# Mutating a minibinder against a maltose/galactoside acetyltransferase domain

The target is a maltose/galactoside acetyltransferase domain-containing protein from Alteromonadaceae.

Target sequence: MTDKVSNSGPANSVEEMTSGAPYAPADAPFEQARRVARQWCISYNQLTAPQQRQAMLTAQLQCSGSVQIESTLQIEYALNCFIGKGSFINHNATIVDVCPIKLGNQVLIGPNCIISSAVGRTQIWPEYYPPEEAGRPVSIGHRVWIGANSTICAGVTIGDNAVIGAGSLVTHDIPANAIAYGVPATVQRKITQKTQ

Starting binder sequence: MDEKERILLEEREKYEFTEEQKRIIRALFEAFLKRNRREGIEPSPDMLRKMIRVIIVAAIMMTQGLITFEEAMDMIEFRVRYYLARERRR

The two are predicted to dock like this:
């Protein structure tokens, strides 16, 4: 019994990739987009003047107001980052924005954090191809605090006001007003609502 | 004043630029518009604002010596196709 292999092909444009379509990372459009983003990162990380740094952020990323991001910043595509006003990202952040990564207002991200919308592959070459990747969006609510050295995995939603403890691996959604930490992160308790 | 010129100045005035950066922004903007006319593309005001932001980024990178004018135009053209594709989806 013989099967005809039908290859519909992976995404052939960056727009298709950012919409969550399977894509082959080695194909030219994606390699080119990553090269441009790498050049952007080098530029941003070399600038010292606050207004030039702000221009690079707000002209390249989708910011809803003033944001502050420390160097060194690495962003894979720099096409799919949406950052609410008043947010602060500390040193050495890695953002893998294959699909949208959305941060609300007044988000605080500690140093050495990874926020990735890339989904890892489990298929093995060459017996099962084409080797493709896809992304799932990440959403981080308003006033979330993410402790240093934490990883936010693809497809995760973190609700408003949540606190992620340092050194956490967040693989599942975190509800609003929760304190979560660990590897993998689990909800430890809820933040009690307060007035004033 | 021409609407495209007004939009350029509005976006540029959001930030402080050196005179060299302003000249590069102007040169990239004119090249971008010339290419669009040749290809029959008339960007909406919102698309034009997005593209001016790309031009601003490219100009800063050029003054740092990181990319050439031709590389900046390639970056701009790549981003035009990206935004146009996104508009067609919704």
């Amino acid at each position: 019994m013989t099967d005809k292999v039908s290859n519909s092909g992976p995404a052939n444009s960056v727009e298709e990739m950012t919409s969550g379509a399977p894509y082959a990372p080695a194909d030219a459009p994606f390699e080119q987009a990553r090269r441009v983003a790498r050049q952007w990162c080098i530029s941003y990380n070399q600038l010292t003047a606050p207004q030039q740094r702000q221009a690079m952020l707000t002209a390249q990323l989708q910011c809803s107001g003033s944001v502050q991001i420390e160097s060194t910043l690495q962003i894979e595509y720099a096409l799919n980052c949406f950052i609410g006003k008043g947010s602060f990202i500390n040193h050495n952040a890695t953002i893998v924005d294959v699909c949208p990564i959305k941060l609300g207002n007044q988000v605080l991200i500690g140093p050495n954090c990874i926020i990735s919308s890339a989904v890892g592959r489990t298929q093995i070459w060459p017996e099962y191809y084409p080797p493709e990747e896809a992304g799932r969006p990440v959403s981080i609510g308003h006033r979330v605090w993410i402790g240093a050295n934490s990883t936010i995995c693809a497809g995760v939603t973190i609700g408003d006001n949540a606190v992620i403890g340092a050194g956490s691996l967040v693989t599942h959604d975190i509800p609003a007003n929760a304190i979560a930490y660990g590897v993998p992160a689990t909800v430890q308790r809820k933040i009690t609502q307060k007035t004033q | 004043m021409d609407e495209k010129e007004r939009i350029l100045l509005e976006e540029r005035e959001k930030y402080e630029f050196t005179e060299e950066q302003k000249r590069i922004i102007r040169a990239l903007f004119e090249a971008f518009l010339k290419r669009n006319r040749r290809e029959g593309i008339e960007p909406s005001p919102d698309m034009l604002r997005k593209m001016i932001r790309v031009i601003i980024v490219a100009a800063i990178m050029m003054t740092q010596g990181l990319i050439t004018f031709e590389e900046a135009m390639d970056m701009i053209e790549f981003r035009v196709r990206y935004y146009l594709a996104r508009e067609r989806r919704r």

All structures and binding outcomes here are computed predictions, and none has been measured.

## Helix 3 and the loop that follows it

The first mutant combines R53I and M61A in the binder's helix 3 with A85Q in helix 4, and the likely effect is that binding gets much weaker. In the starting design, binder R53 rests against target A59, binder M61 against target Q39 and W40, and binder A85 against target E15. The mutant cannot be placed reliably on the target, so its contacts are unknown. Removing a methionine from beside a tryptophan plausibly costs hydrophobic packing, but the three mutations cannot be separated. The starting design remains the parent, the best design so far and the base for the next mutant.

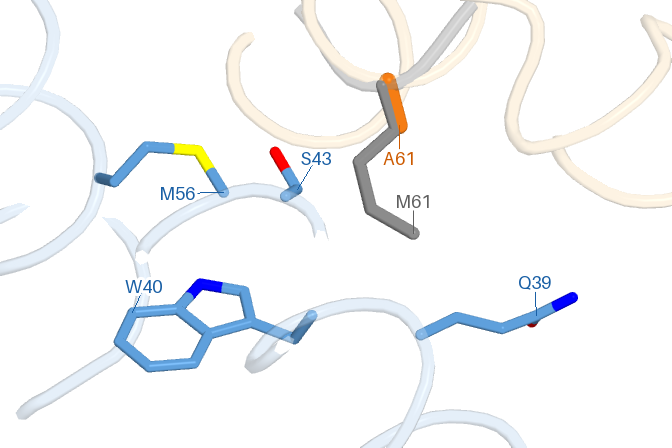
M61A, with the mutant laid onto the parent's pose, showing the old side chain in gray, the new one in orange and target Q39, W40, S43 and M56 in blue. Throughout, dashed lines are the polar contacts of just the one model drawn; some don't hold up in repeat predictions, and the text doesn't count them.

L66V, in the loop after helix 3, yields a binder predicted to grip the target more firmly than the parent does. The leucine touches target I42 and S43, and the valine keeps both and adds Q39. Binder I67 also gains target Q39, binder M61 gains target S43, and binder Y15 gains target Q54, while binder F78 loses target A33. The shorter side chain may let the loop settle closer to the target helix. L66V is carried forward.

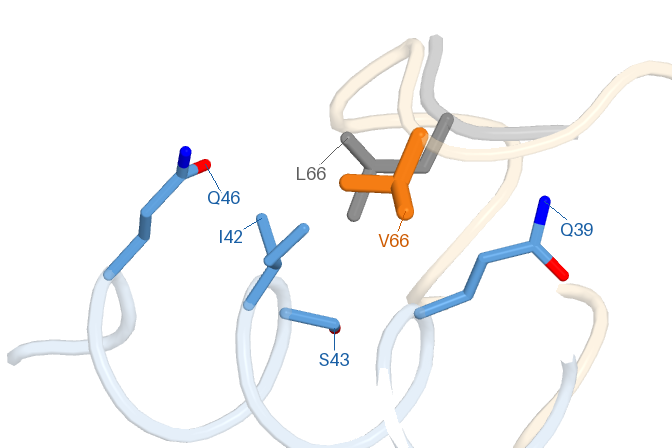
Binder L66V beside target Q39, I42, S43 and Q46.

## The binder's first loop and the target helix around A55

The complex formed with Y15M, in the binder's first loop, is predicted to be looser than the parent's. The tyrosine lies against target Q54 and A55 and hydrogen bonds to T58. Methionine keeps only A55, and binder Q21 loses its hydrogen bond to target Q52. A flexible chain probably covers this helical surface less well than a flat, rigid ring. The parent keeps Y15.

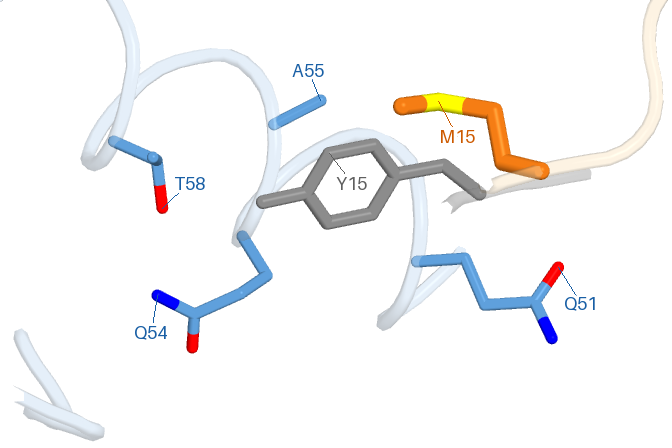
Binder Y15M beside target Q51, Q54, A55 and T58.

The expected effect of E16R and F17Y in the same loop, together with I60V in helix 3, is weaker binding. The backbone hydrogen bond at binder position 16 moves from target Q52 to Q51, and binder position 17 grazes target A55 instead of Q52. Binder V60 keeps target M56 but no longer reaches L47, which binder Q64 also loses. Uncovering that hydrophobic leucine is a plausible cost, though the loop mutations may contribute. None is kept.

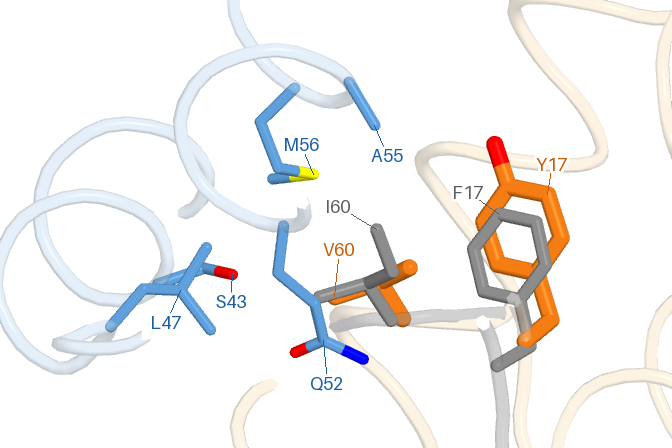
Binder I60V and F17Y with target S43, L47, Q52, A55 and M56.

## Helix 4 near target Q39 and L79

E71D, in helix 4, yields a binder modelled to hold the target about as firmly as the parent. The glutamate only brushes target Q39, and the shorter aspartate has no lasting contact. Elsewhere, binder V57 gains target Q60, while binder Y15 and Y82 lose target Q54 and L79 respectively. Position 71 appears to contribute little, and the parent is unchanged.

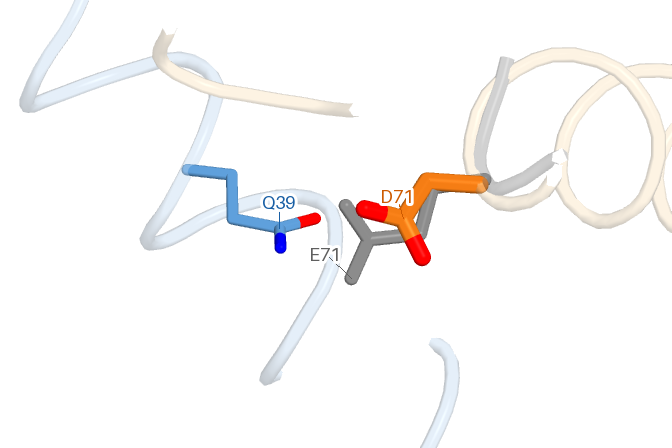
Binder E71D beside target Q39.

With R79A, further along helix 4, the complex is likely looser than the parent's. Binder R79 lies against target L79, which alanine cannot reach. Binder F78 also shifts from target L79 to Q32 and A33, and binder Y82 and Y15 lose target E15 and Q54 respectively. Arginine's long aliphatic stem can pack like a hydrophobic residue, and here it may help position the helix. R79 stays.

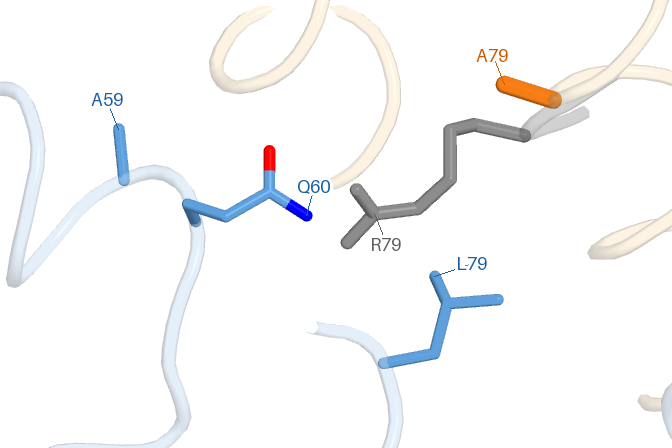
Binder R79A with target A59, Q60 and L79.

## The target surface from Q39 to T58

The predicted effect of Y15T and V66H in the loops, with Q21H in helix 2, is far weaker binding. Binder T15 touches target Q51 in place of Q54, A55 and T58. Binder H21 only skims target Q52, where glutamine makes a hydrogen bond. Binder H66 keeps target S43 and hydrogen bonds to Q46, but gives up Q39 and I42. Binder I67 and F78 also lose target Q39 and L79 respectively. The new polar contact apparently cannot repay these scattered losses, though no single mutation can be blamed. All three are dropped.

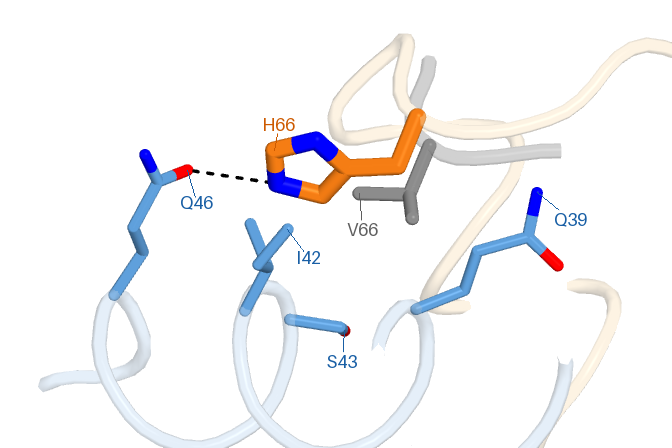
Binder V66H beside target Q39, I42, S43 and Q46.

I60L, in helix 3, yields a binder expected to grip the target far less firmly than the parent. Isoleucine spans target L47 and M56, whereas leucine touches M56 and Q52. The two side chains are the same size but branch at different carbons, so shape seems to matter. Both V60 and L60 lose target L47, suggesting that this contact is important, although the swap alone hardly explains so large a drop. I60 stays.

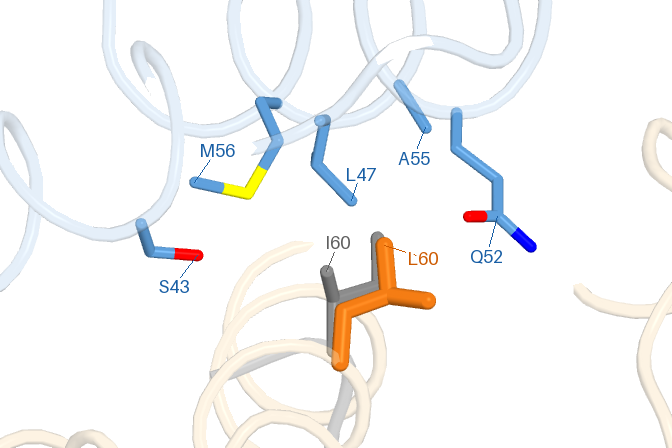
Binder I60L among target S43, L47, Q52, A55 and M56.

## The end of helix 4 and target E15

The complex bearing I67V in the loop after helix 3, plus F78Y and R89P in helix 4, is likely much looser than the parent's. Binder V67 still touches target Q39. Binder F78 sits against target V14 and L79, but the more polar tyrosine only grazes V14 and A33. Binder P89 loses arginine's packing and salt bridge with target E15, while binder F17 gains target Q52. Proline also tends to disrupt helices, so both helix 4 mutations are reasonable suspects. The parent is unchanged.

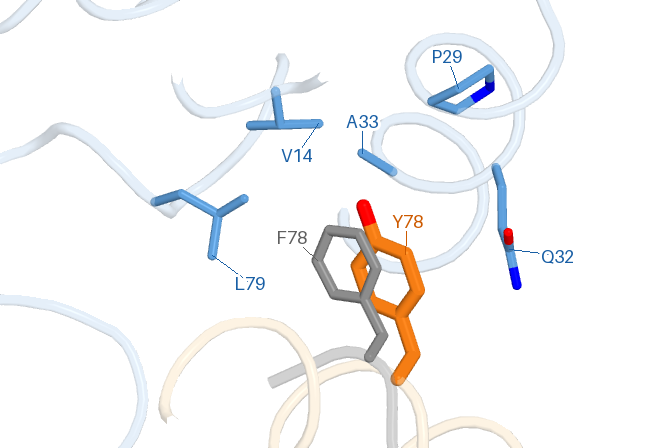
Binder F78Y with target V14, P29, Q32, A33 and L79.

The likely effect of R89Y alone is that binding gets weaker. The binder's arginine packs against target E15 and pairs with its negative charge, while the neutral tyrosine finds no stable partner. In this parent, a long, positively charged side chain appears useful at the end of the helix. R89 is retained.

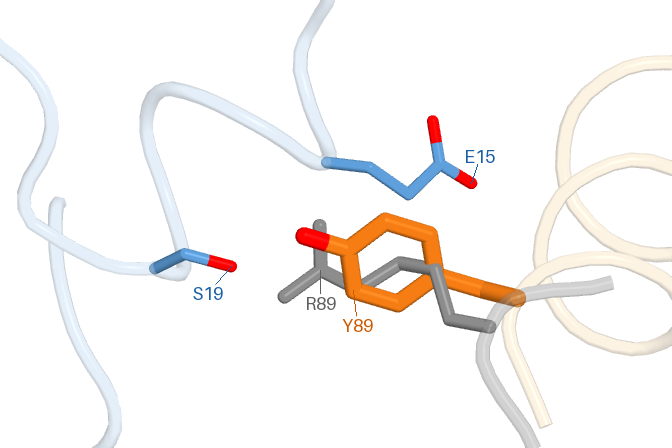
Binder R89Y near target E15 and S19.

## The two flanks, around target A55 and L79

Y15F in the first loop, V57A in helix 3 and Y82L in helix 4 together yield a binder predicted to grip more firmly than the parent. Binder F15 cannot hydrogen bond to target T58, but keeps Q54 and A55 and adds Q51. Set beside the methionine and threonine mutants, this suggests that the ring matters more than the hydroxyl. Binder A57 largely withdraws from target M56 and A59, and binder L82 keeps target E15 and L79 while losing V14.

Around them, binder R53 gains target T58, binder M61 gains target M56, and binder R79 hydrogen bonds to the backbone of target A59. Binder R89 stops packing against target E15, so that contact seems dispensable here. Smaller side chains may let their neighbours fit more closely, but the credit belongs to the set. This mutant becomes the parent.

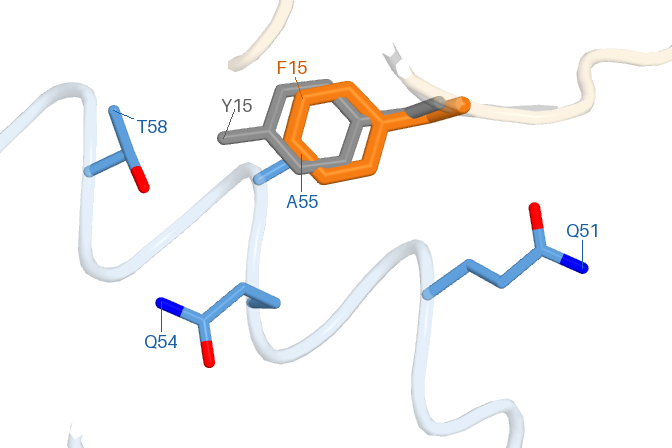
Binder Y15F beside target Q51, Q54, A55 and T58.

With N36D in helix 2 and R79F and L82R in helix 4, the modelled complex is looser than the new parent's. Binder position 36 stays clear of the target. Binder F79 touches target V36, Q60 and L79 but cannot donate a hydrogen bond to the A59 backbone. Binder R82 keeps target L79 and forms a salt bridge with E15. Meanwhile, binder R86 loses its hydrogen bonds to target N80 and the L79 backbone, and binder F78 trades target V14 for Q32. The lost hydrogen bonds may outweigh the new contacts. None of the mutations is kept.

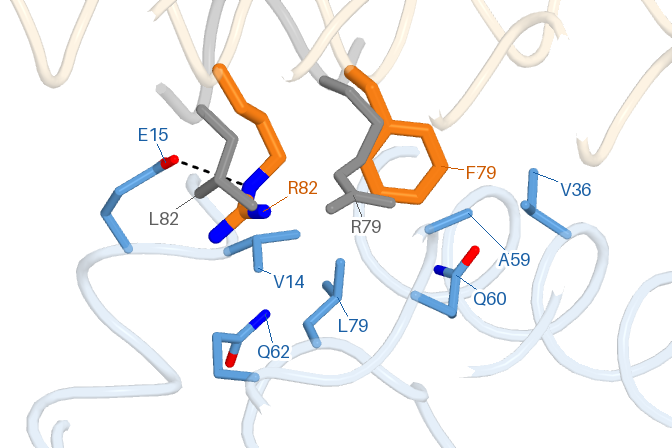
Binder R79F and L82R with target V14, E15, V36, A59, Q60, Q62 and L79.

The computed effect of F17T in the first loop, V54I in helix 3 and R89L in helix 4 is weaker binding. Binder positions 17 and 54 still only brush target Q52 and A59 respectively. Binder L89 rests against target E15, which arginine merely skims in this parent, but offers no complementary charge. Binder F15 shifts from target Q51 to T58, and the backbone hydrogen bonds linking binder E16 to target Q51 and binder R79 to target A59 disappear. These indirect losses may explain the result, but their source is unclear. The parent stands.

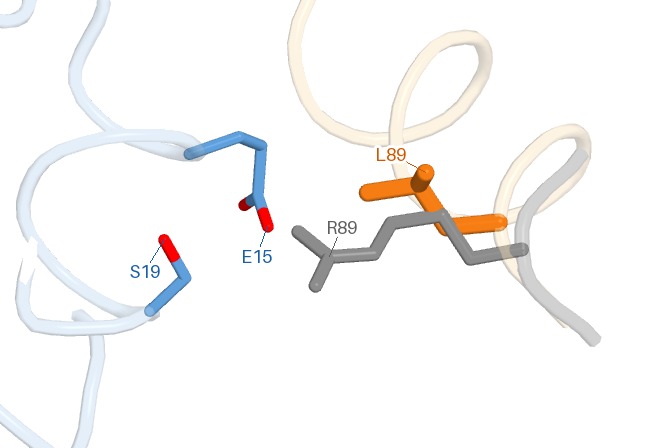
Binder R89L near target E15 and S19.

## The loop at target Q39 and the binder's outlying positions

I67V alone yields a binder predicted to hold the target about as firmly as the parent. Both side chains reach target Q39 from the loop, so isoleucine's extra carbon seems unnecessary. This points to F78Y, R89P or both as the cause of the earlier loss, although the parent has since changed. I67 stays.

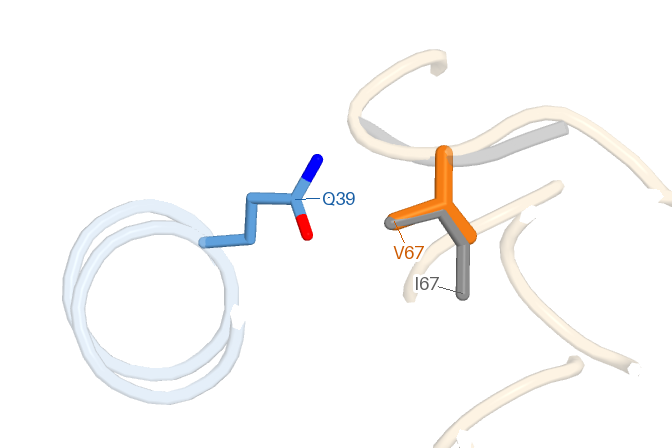
Binder I67V beside target Q39.

The complex bearing I7L and L9E in helix 1, again with I67V, is likely little different from the parent's. Neither helix 1 position engages the target before or after mutation, and binder V67 keeps target Q39. Even a new charge seems tolerated at position 9. The mutations are not carried forward.

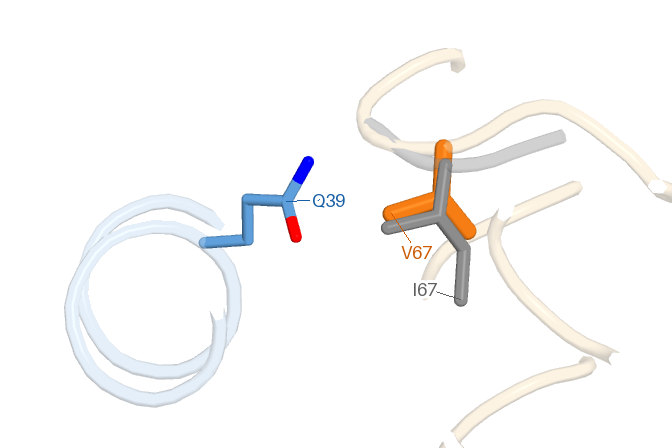
Binder I67V in the triple mutant, beside target Q39.

The expected effect of E30D, in helix 2, is that binding gets neither noticeably stronger nor weaker. Neither side chain makes a persistent contact with the target, and the charge is conserved, which probably explains the tolerance. The parent is kept.

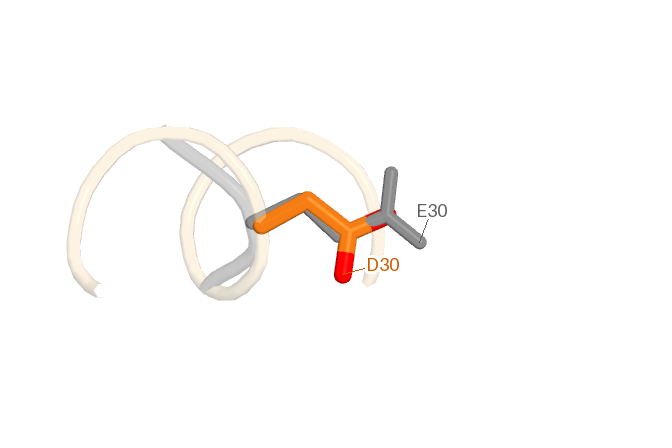
Binder E30D, with no target residue close enough to be drawn.

## The whole interface

The best design overall carries Y15F, V57A, L66V and Y82L. It is predicted to bind far better than the starting design, and its interface is modelled with confidence.

Final binder sequence: MDEKERILLEEREKFEFTEEQKRIIRALFEAFLKRNRREGIEPSPDMLRKMIRVIIAAAIMMTQGVITFEEAMDMIEFRVRLYLARERRR

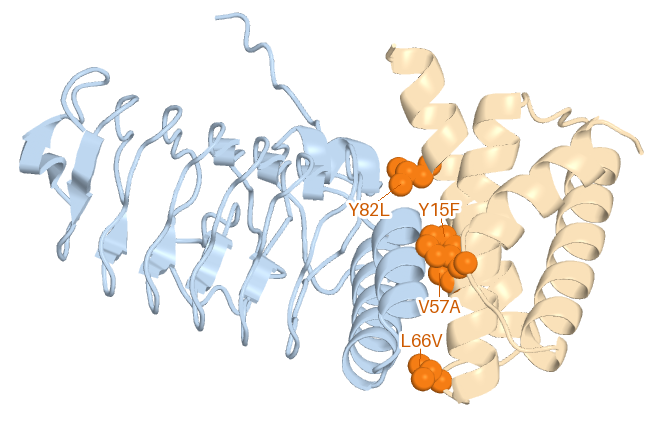
The final complex, with the target in pale blue, the binder in pale orange and the side chains that differ from the start as orange spheres.

At the centre, the predictions favor closely fitted hydrophobic side chains on the binder: isoleucine at 60 against target L47 and M56, and a compact valine at 66 against target Q39, I42 and S43. Either isoleucine or valine serves at binder position 67. Binder M61 covers target W40 and its neighbours, binder Q64 hydrogen bonds to target S43, and binder M75 meets target V36, though none of these three is tested alone.

On one flank, the predictions favor an aromatic ring at binder position 15 over target Q54 and A55, with binder Q21 hydrogen bonding to target Q52. On the other, they favor nonpolar binder F78 and L82 around target L79, with binder R79 donating a hydrogen bond to the backbone of target A59, and binder R86 to target N80 and the L79 backbone. Arginine remains the preferred residue at binder position 89, near target E15, although its final contact is slight.

The predictions argue against reshaping the binder's I60, removing its ring at 15, or replacing its arginines at 79 and 89. They also discourage buying a new salt bridge or hydrogen bond at the cost of the packing and backbone hydrogen bonds already in place.